The target is the Pho radA intein from Pyrococcus horikoshii.

Target sequence: AFARDTEVYYENDTVPHMESIEEMYSKYASMNGELPFDNGYAVPLDNVFVYTLDIASGEIKKTRASYIYREKVEKLIEIKLSSGYSLKVTPSHPVLLFRDGLQWVPAAEVKPGDVVVGVREEVLRRRIISKGELEFHEVSSVRIIDYNNWVYDLVIPETHNFIAPNGLVLHNAQ

Starting minibinder: RLTIRRVLRRMKRRFPDLGEKLEELLKKDFSDEDLDNFYESAKKSDYSEEAISMLYASISFVKEARRR

Structure prediction before any mutation:
């Protein structure tokens, strides 16, 4: 699950939206209501789509997001990247790394010198379903941070990943 | 720090045949098109999905590293 300020890109009825995952949750919870789920709450989504990476083929495609989820946690892992981007996620959250190939690695096991994988940002800006070029971001630092707040996730049943506005490939850790 | 040399070494260790073929390509005066053609040729062969996925990532890294 992701820190509340994590930016997301999605389309609803073909209309693009870009906002924090907390703003997305609040909007859909207001419209659809939230239900207890697991250790938190979930909101069903209707006609909400995200861009996703097919890890095996490298193809970028659009896929359905079925739910948005939140729970409270005390601590996160902060991963700072050489690109200037950062990722704040729960310790067990998978991060897409380039080690001996593409691997999903728990955030708690990521180390400085690891390489985080994304796609070129132009994929989202041009709304193109195409084979995207990968981008590589070296991890400069990893630390545990006190958070004591809501974390969020999108449920992507077909592919279990979505592409952030900065091009990072994010896992849904349900 | 990850480099083209390290990527190639990992490729050769994990998938020796494919890695050696990639090494031979990288020793020549190659273009991005040469890398893409190599990838497409490998997809038509009998390599595993895992090998093809690693090759895709490795080639993507070589292209990005050359642009820097």
């Amino acid at each position: 699950a992701f820190a509340r300020d994590t930016e997301v890109y999605y389309e609803n009825d073909t209309v693009p939206h870009m906002e924090s995952i907390e703003e997305m949750y609040s909007k859909y919870a207001s419209m659809n209501g939230e239900l207890p789920f697991d250790n938190g709450y979930a909101v069903p989504l209707d006609n909400v789509f995200v861009y996703t990476l097919d890890i095996a083929s490298g193809e970028i495609k659009k896929t359905r997001a079925s739910y948005i989820y939140r729970e409270k946690v005390e601590k996160l892992i902060e991963i700072k990247l050489s690109s200037g981007y950062s990722l704040k996620v729960t310790p067990s959250h998978p991060v897409l790394l380039f080690r001996d190939g593409l691997q999903w690695v728990p955030a708690a096991e990521v180390k400085p010198g690891d390489v985080v994988v994304g796609v070129r940002e132009e994929v989202l800006r041009r709304r193109i379903i195409s084979k995207g070029e990968l981008e590589f971001h070296e991890v400069s630092s990893v630390r545990i941070i006190d958070y004591n707040n809501w974390v969020y996730d999108l449920v992507i049943p077909e592919t279990h990943n979505f592409i952030a506005p900065n091009g990072l490939v994010l896992h849904n850790a349900q | 720090r990850l480099t083209i040399r390290r990527v190639l070494r990992r490729m050769k260790r994990r998938f020796p045949d494919l890695g050696e073929k990639l090494e031979e390509l990288l020793k020549k005066d190659f273009s991005d098109e040469d890398l893409d053609n190599f990838y497409e040729s490998a997809k038509k062969s009998d390599y595993s999905e895992e090998a093809i996925s690693m090759l895709y990532a490795s080639i993507s890294f070589v292209k990005e590293a050359r642009r820097r």

Every structure and binding effect described here is computed rather than measured.

## Mutant 1: L2F/R10I/A57L

In the binder, loop residue L2 rests on target F98 and V115, R10 in helix 1 hydrogen-bonds to the target's R99 backbone, and A57 in helix 4 meets target F98 and L102. Grafting L2F/R10I/A57L onto the parent sequence loosens its predicted grip.

F2 keeps the same partners and L57 additionally reaches target G101 and F136, but I10 loses the hydrogen bond. That loss, or crowding at position 57, may outweigh the added packing.

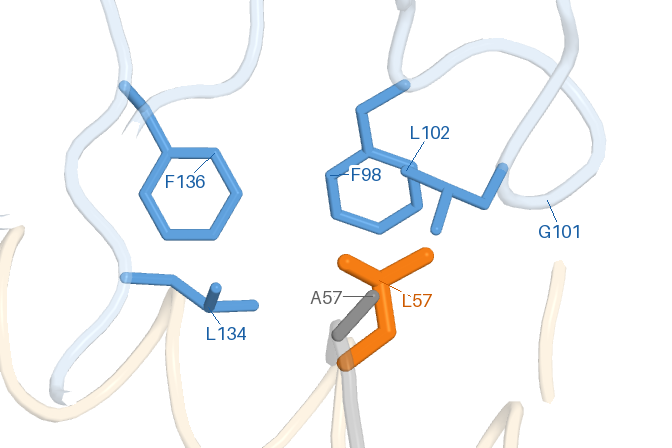
A57L with target F98, G101, L102, L134 and F136, showing the old side chain in gray, the new in orange and the target's residues in blue. Here and below, any dashes link polar atoms that lie close in one sampled model; a bond that most other predictions lack is treated as absent in the text.

## Mutant 2: L2Y/R67Y

L2 touches target F98 and V115, while R67 in helix 4 forms a salt bridge with target E133 and lies near the target's like-charged R120. Against the target, L2Y/R67Y is predicted to perform worse than the parent sequence.

No reliable bound structure emerges, so loss of the salt bridge is only a possible cause.

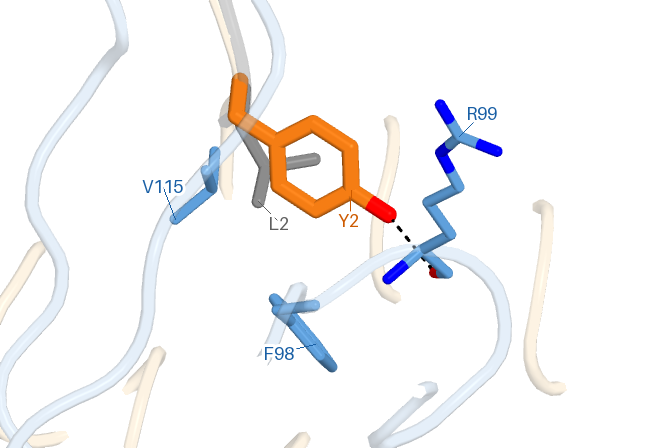
L2Y with target F98, R99 and V115.

## Mutant 3: R10Y/A57S

R10 bonds to the target's R99 backbone, and A57 sits against target F98 and L102. The R10Y/A57S mutant is dropped, with weaker predicted binding.

Its placement is uncertain, though serine's hydroxyl may be poorly suited to such nonpolar neighbors.

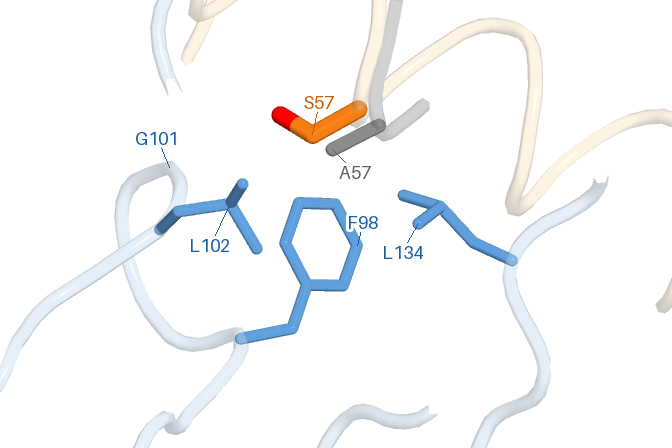
A57S with target F98, G101, L102 and L134.

## Mutant 4: L2F/R10L

These substitutions enlarge L2, beside target F98 and V115, and replace the arginine bonded to target R99. Adding them to the parent sequence greatly loosens its modelled grip.

The contacts cannot be trusted here. Leucine's side chain cannot donate arginine's hydrogen bond, but the effects of the two substitutions cannot be separated.

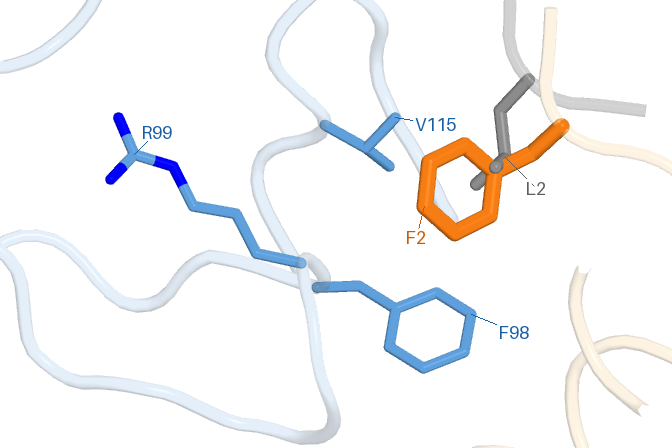
L2F with target F98, R99 and V115.

## Mutant 5: S53L/S60D

On helix 4, S53 grazes target I55 and A56, and S60 lies against target L134 and F136. S53L/S60D is predicted to perform far worse than the parent sequence.

The binding geometry is unresolved. One plausible cost is burying aspartate's charge against hydrophobic side chains, near the target's acidic E133 and E135.

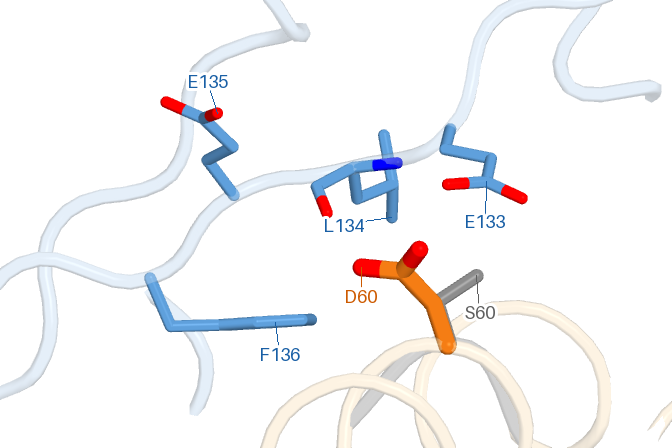
S60D, laid onto the parent's pose, with target E133, L134, E135 and F136.

## Mutant 6: Y56R/F61Y

Y56 in helix 4 contacts target G58, K131 and L134 and hydrogen-bonds to the target's G132 backbone. F61 rests on target F98 and F136. Y56R/F61Y is set aside, as its computed binding is weaker.

Y61 keeps its partners, whereas R56 trades the tyrosine's contacts for backbone bonds to target A56 and S57. The lost ring at position 56 seems the likelier cause.

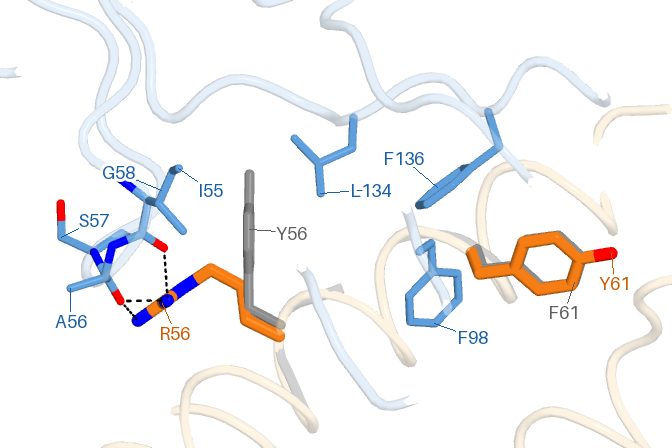
Y56R/F61Y with target I55, A56, S57, G58, F98, L134 and F136.

## Mutant 7: S53W/A57I

Two small residues grow: S53, at the edge of target I55 and A56, and A57, against target F98 and L102. Grafting S53W/A57I onto the parent sequence sharply weakens its predicted hold.

There is no dependable structure to inspect, but the extra bulk may keep helix 4 from seating.

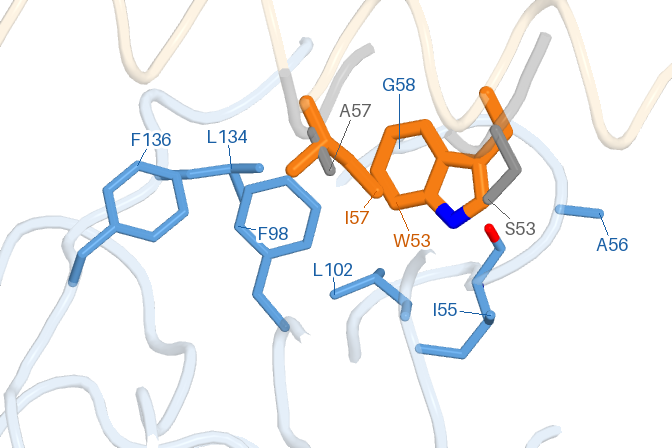
S53W/A57I with target I55, A56, G58, F98, L102, L134 and F136.

## Mutant 8: E64L/R68H

E64 in helix 4 lies along target E135 and F136 and hydrogen-bonds to the latter's backbone. The binder's terminal R68 only brushes target F136. In the prediction, E64L/R68H performs worse than the parent sequence.

L64 makes only faint contact, and H68 nothing lasting. Leucine cannot replace the hydrogen bond, which probably contributes to the decline.

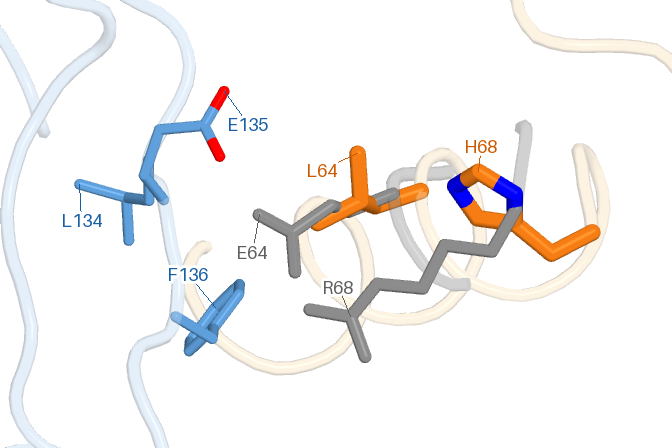
E64L/R68H with target L134, E135 and F136.

## Mutant 9: Y39H/E64Q

Y39 in helix 3 skims target S57 and K131, and E64 bonds to the target's F136 backbone beside E135. Y39H/E64Q is a keeper: it is predicted to bind better and becomes the parent sequence.

Q64 preserves the bond and packing while shedding a negative charge near target E135, a plausible benefit. H39 lightly touches target S57. Elsewhere, binder R10 and R14 gain polar contacts with target D100, and binder K43 no longer sits near the target's like-charged K131, so the gain may have several sources.

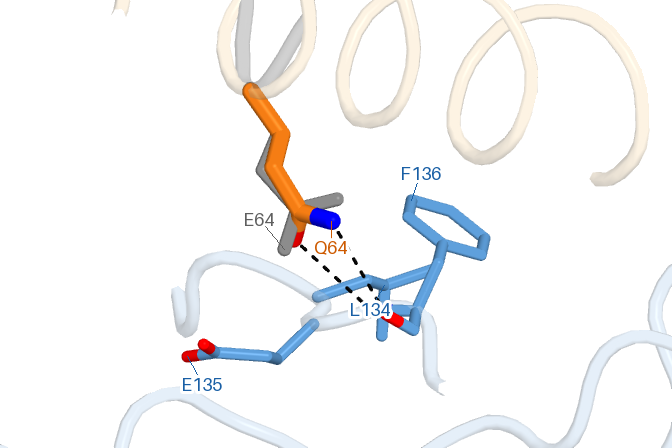
E64Q with target L134, E135 and F136.

## Mutant 10: Y56I/Q64K

Y56 touches target G58 and L134 and bonds to target G132, while Q64 bonds to target F136. Introducing Y56I/Q64K into the parent sequence greatly loosens its computed grip.

Both backbone bonds disappear, and I56 hardly reaches target G58. K64 gains a salt bridge with target E135, apparently too little to compensate.

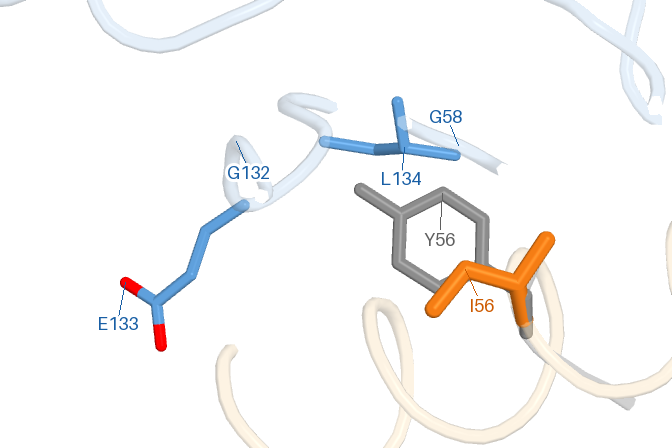
Y56I with target G58, G132, E133 and L134.

## Mutant 11: K43M/K44G/M54F

K43 and K44 in helix 3 have no persistent partners on the target, and M54 in helix 4 lies on target D100 and G101. K43M/K44G/M54F is predicted to outperform the parent sequence, and all three substitutions carry forward.

F54 keeps methionine's contacts and adds target F98. M43 settles on target S57, binder H39 and I52 engage target A56, and G44 stays uninvolved. Broader packing on both patches likely explains the gain.

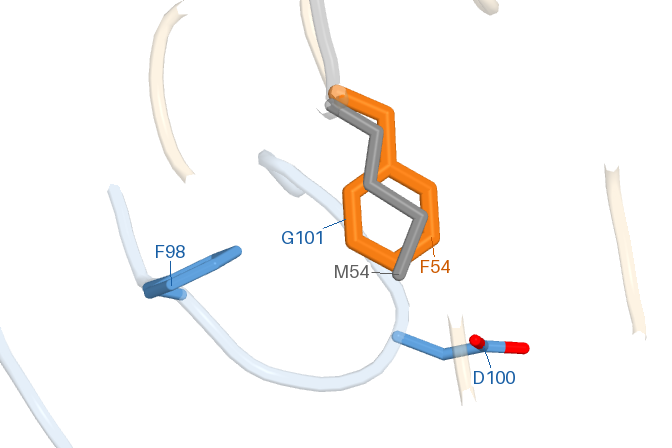
M54F with target F98, D100 and G101.

## Mutant 12: I59V/S60Y

In helix 4, I59 makes no stable target contact, while S60 touches target L134 and F136 and now bonds to the former's backbone. I59V/S60Y is kept as the new parent sequence, with stronger predicted binding.

Y60 spreads over target E133, L134 and F136, and V59 remains off the interface. The ring's larger surface may more than repay the loss of serine's bond and of binder R67's salt bridge.

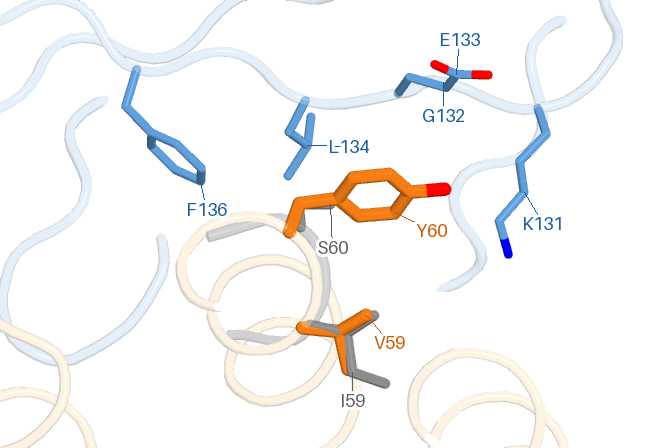
I59V/S60Y with target K131, G132, E133, L134 and F136.

## Mutant 13: M43L/F54L

M43 rests on target S57, and F54 covers target F98, D100 and G101. Grafting M43L/F54L onto the parent sequence severely weakens its predicted grip.

L54 retains only target F98, L43 leaves target S57, and binder H39, I52 and S53 lose contacts with target A56. Leucine is hydrophobic too, so reach and shape probably matter at one or both positions.

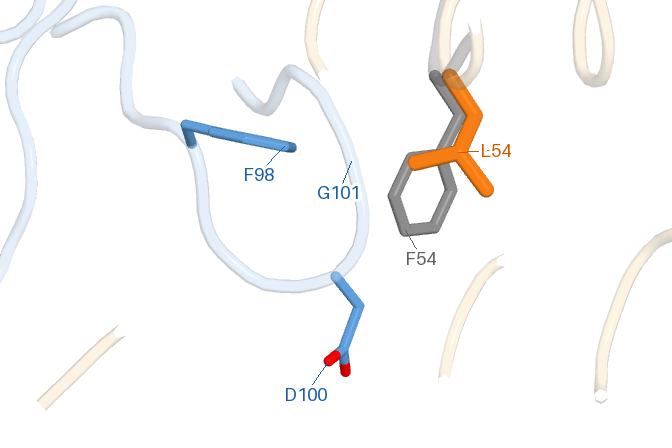
F54L with target F98, D100 and G101.

## Mutant 14: F38A/S41A

Neither F38 nor S41, both in the binder's helix 3, consistently touches the target. F38A/S41A is computed to perform better than the parent sequence and replaces it.

The alanines also lack steady partners, so contacts do not explain the result. Alanine's preference for helices could help indirectly.

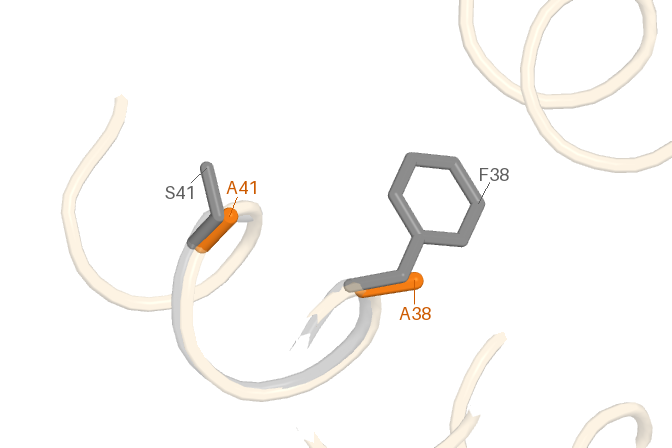
F38A/S41A, with no target residue near enough to draw.

## Mutant 15: R10Y/M43L/Y60S

R10 bonds to the target's R99 backbone and leans on its D100, M43 meets target S57, and Y60 covers target E133, L134 and F136. R10Y/M43L/Y60S is dropped, since it is expected to bind more weakly than the parent sequence.

Y10 lies against target R99 and D100 without the hydrogen bond, and L43 this time keeps target S57. S60 gives up packing against target E133, although binder R67 regains its salt bridge there. Positions 10 and 60 are thus the likelier causes.

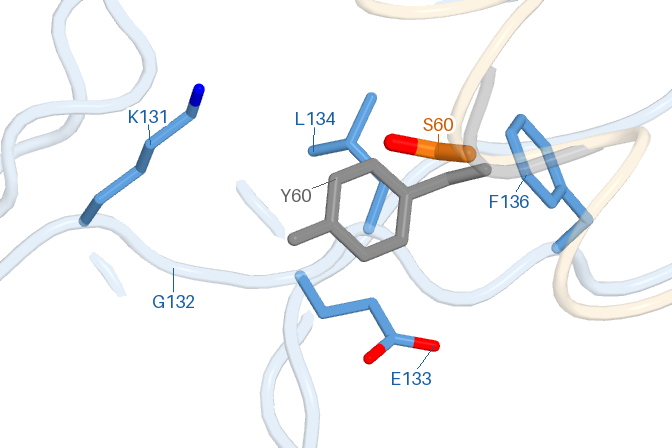
Y60S with target K131, G132, E133, L134 and F136.

## What this target wants

The best design is mutant 14, which carries F38A/Y39H/S41A/K43M/K44G/M54F/I59V/S60Y/E64Q and is predicted to bind far better than the start.

Final sequence: RLTIRRVLRRMKRRFPDLGEKLEELLKKDFSDEDLDNAHEAAMGSDYSEEAISFLYASVYFVKQARRR

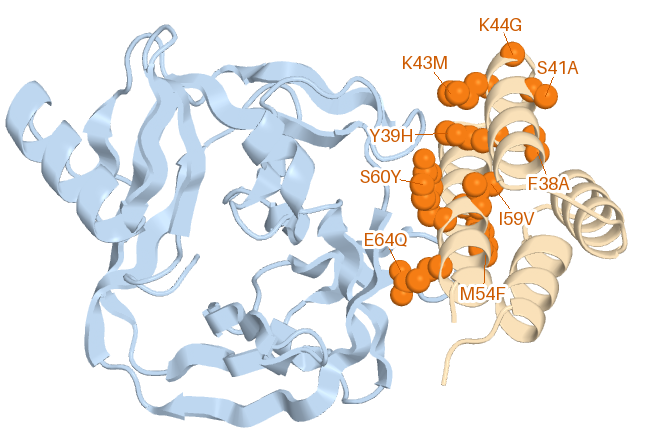
The final complex, with the target pale blue, the binder pale orange and side chains that differ from the start as orange spheres.

Because substitutions always come in groups, preferences at single positions are inferences. The predictions favor an aromatic face on the binder's helix 4, with F54, Y56, Y60 and F61 covering the surface around target F98, L134 and F136, and a small A57 among them. They also favor side chains that hydrogen-bond to the target's backbone: binder R10 to R99, H39 to A56, S53 to I55, Y56 to G132 and a neutral Q64 to F136.

Around this core, binder L2 and V7 rest on target F98, binder M43 reaches target S57, and binder R13 and R14 pair with target D100. The predictions disfavor mutants that replace L2, R10 or A57, add bulk at 53, remove the rings at 54, 56 or 60, put an acid at 60, or give up the hydrogen bond at 64.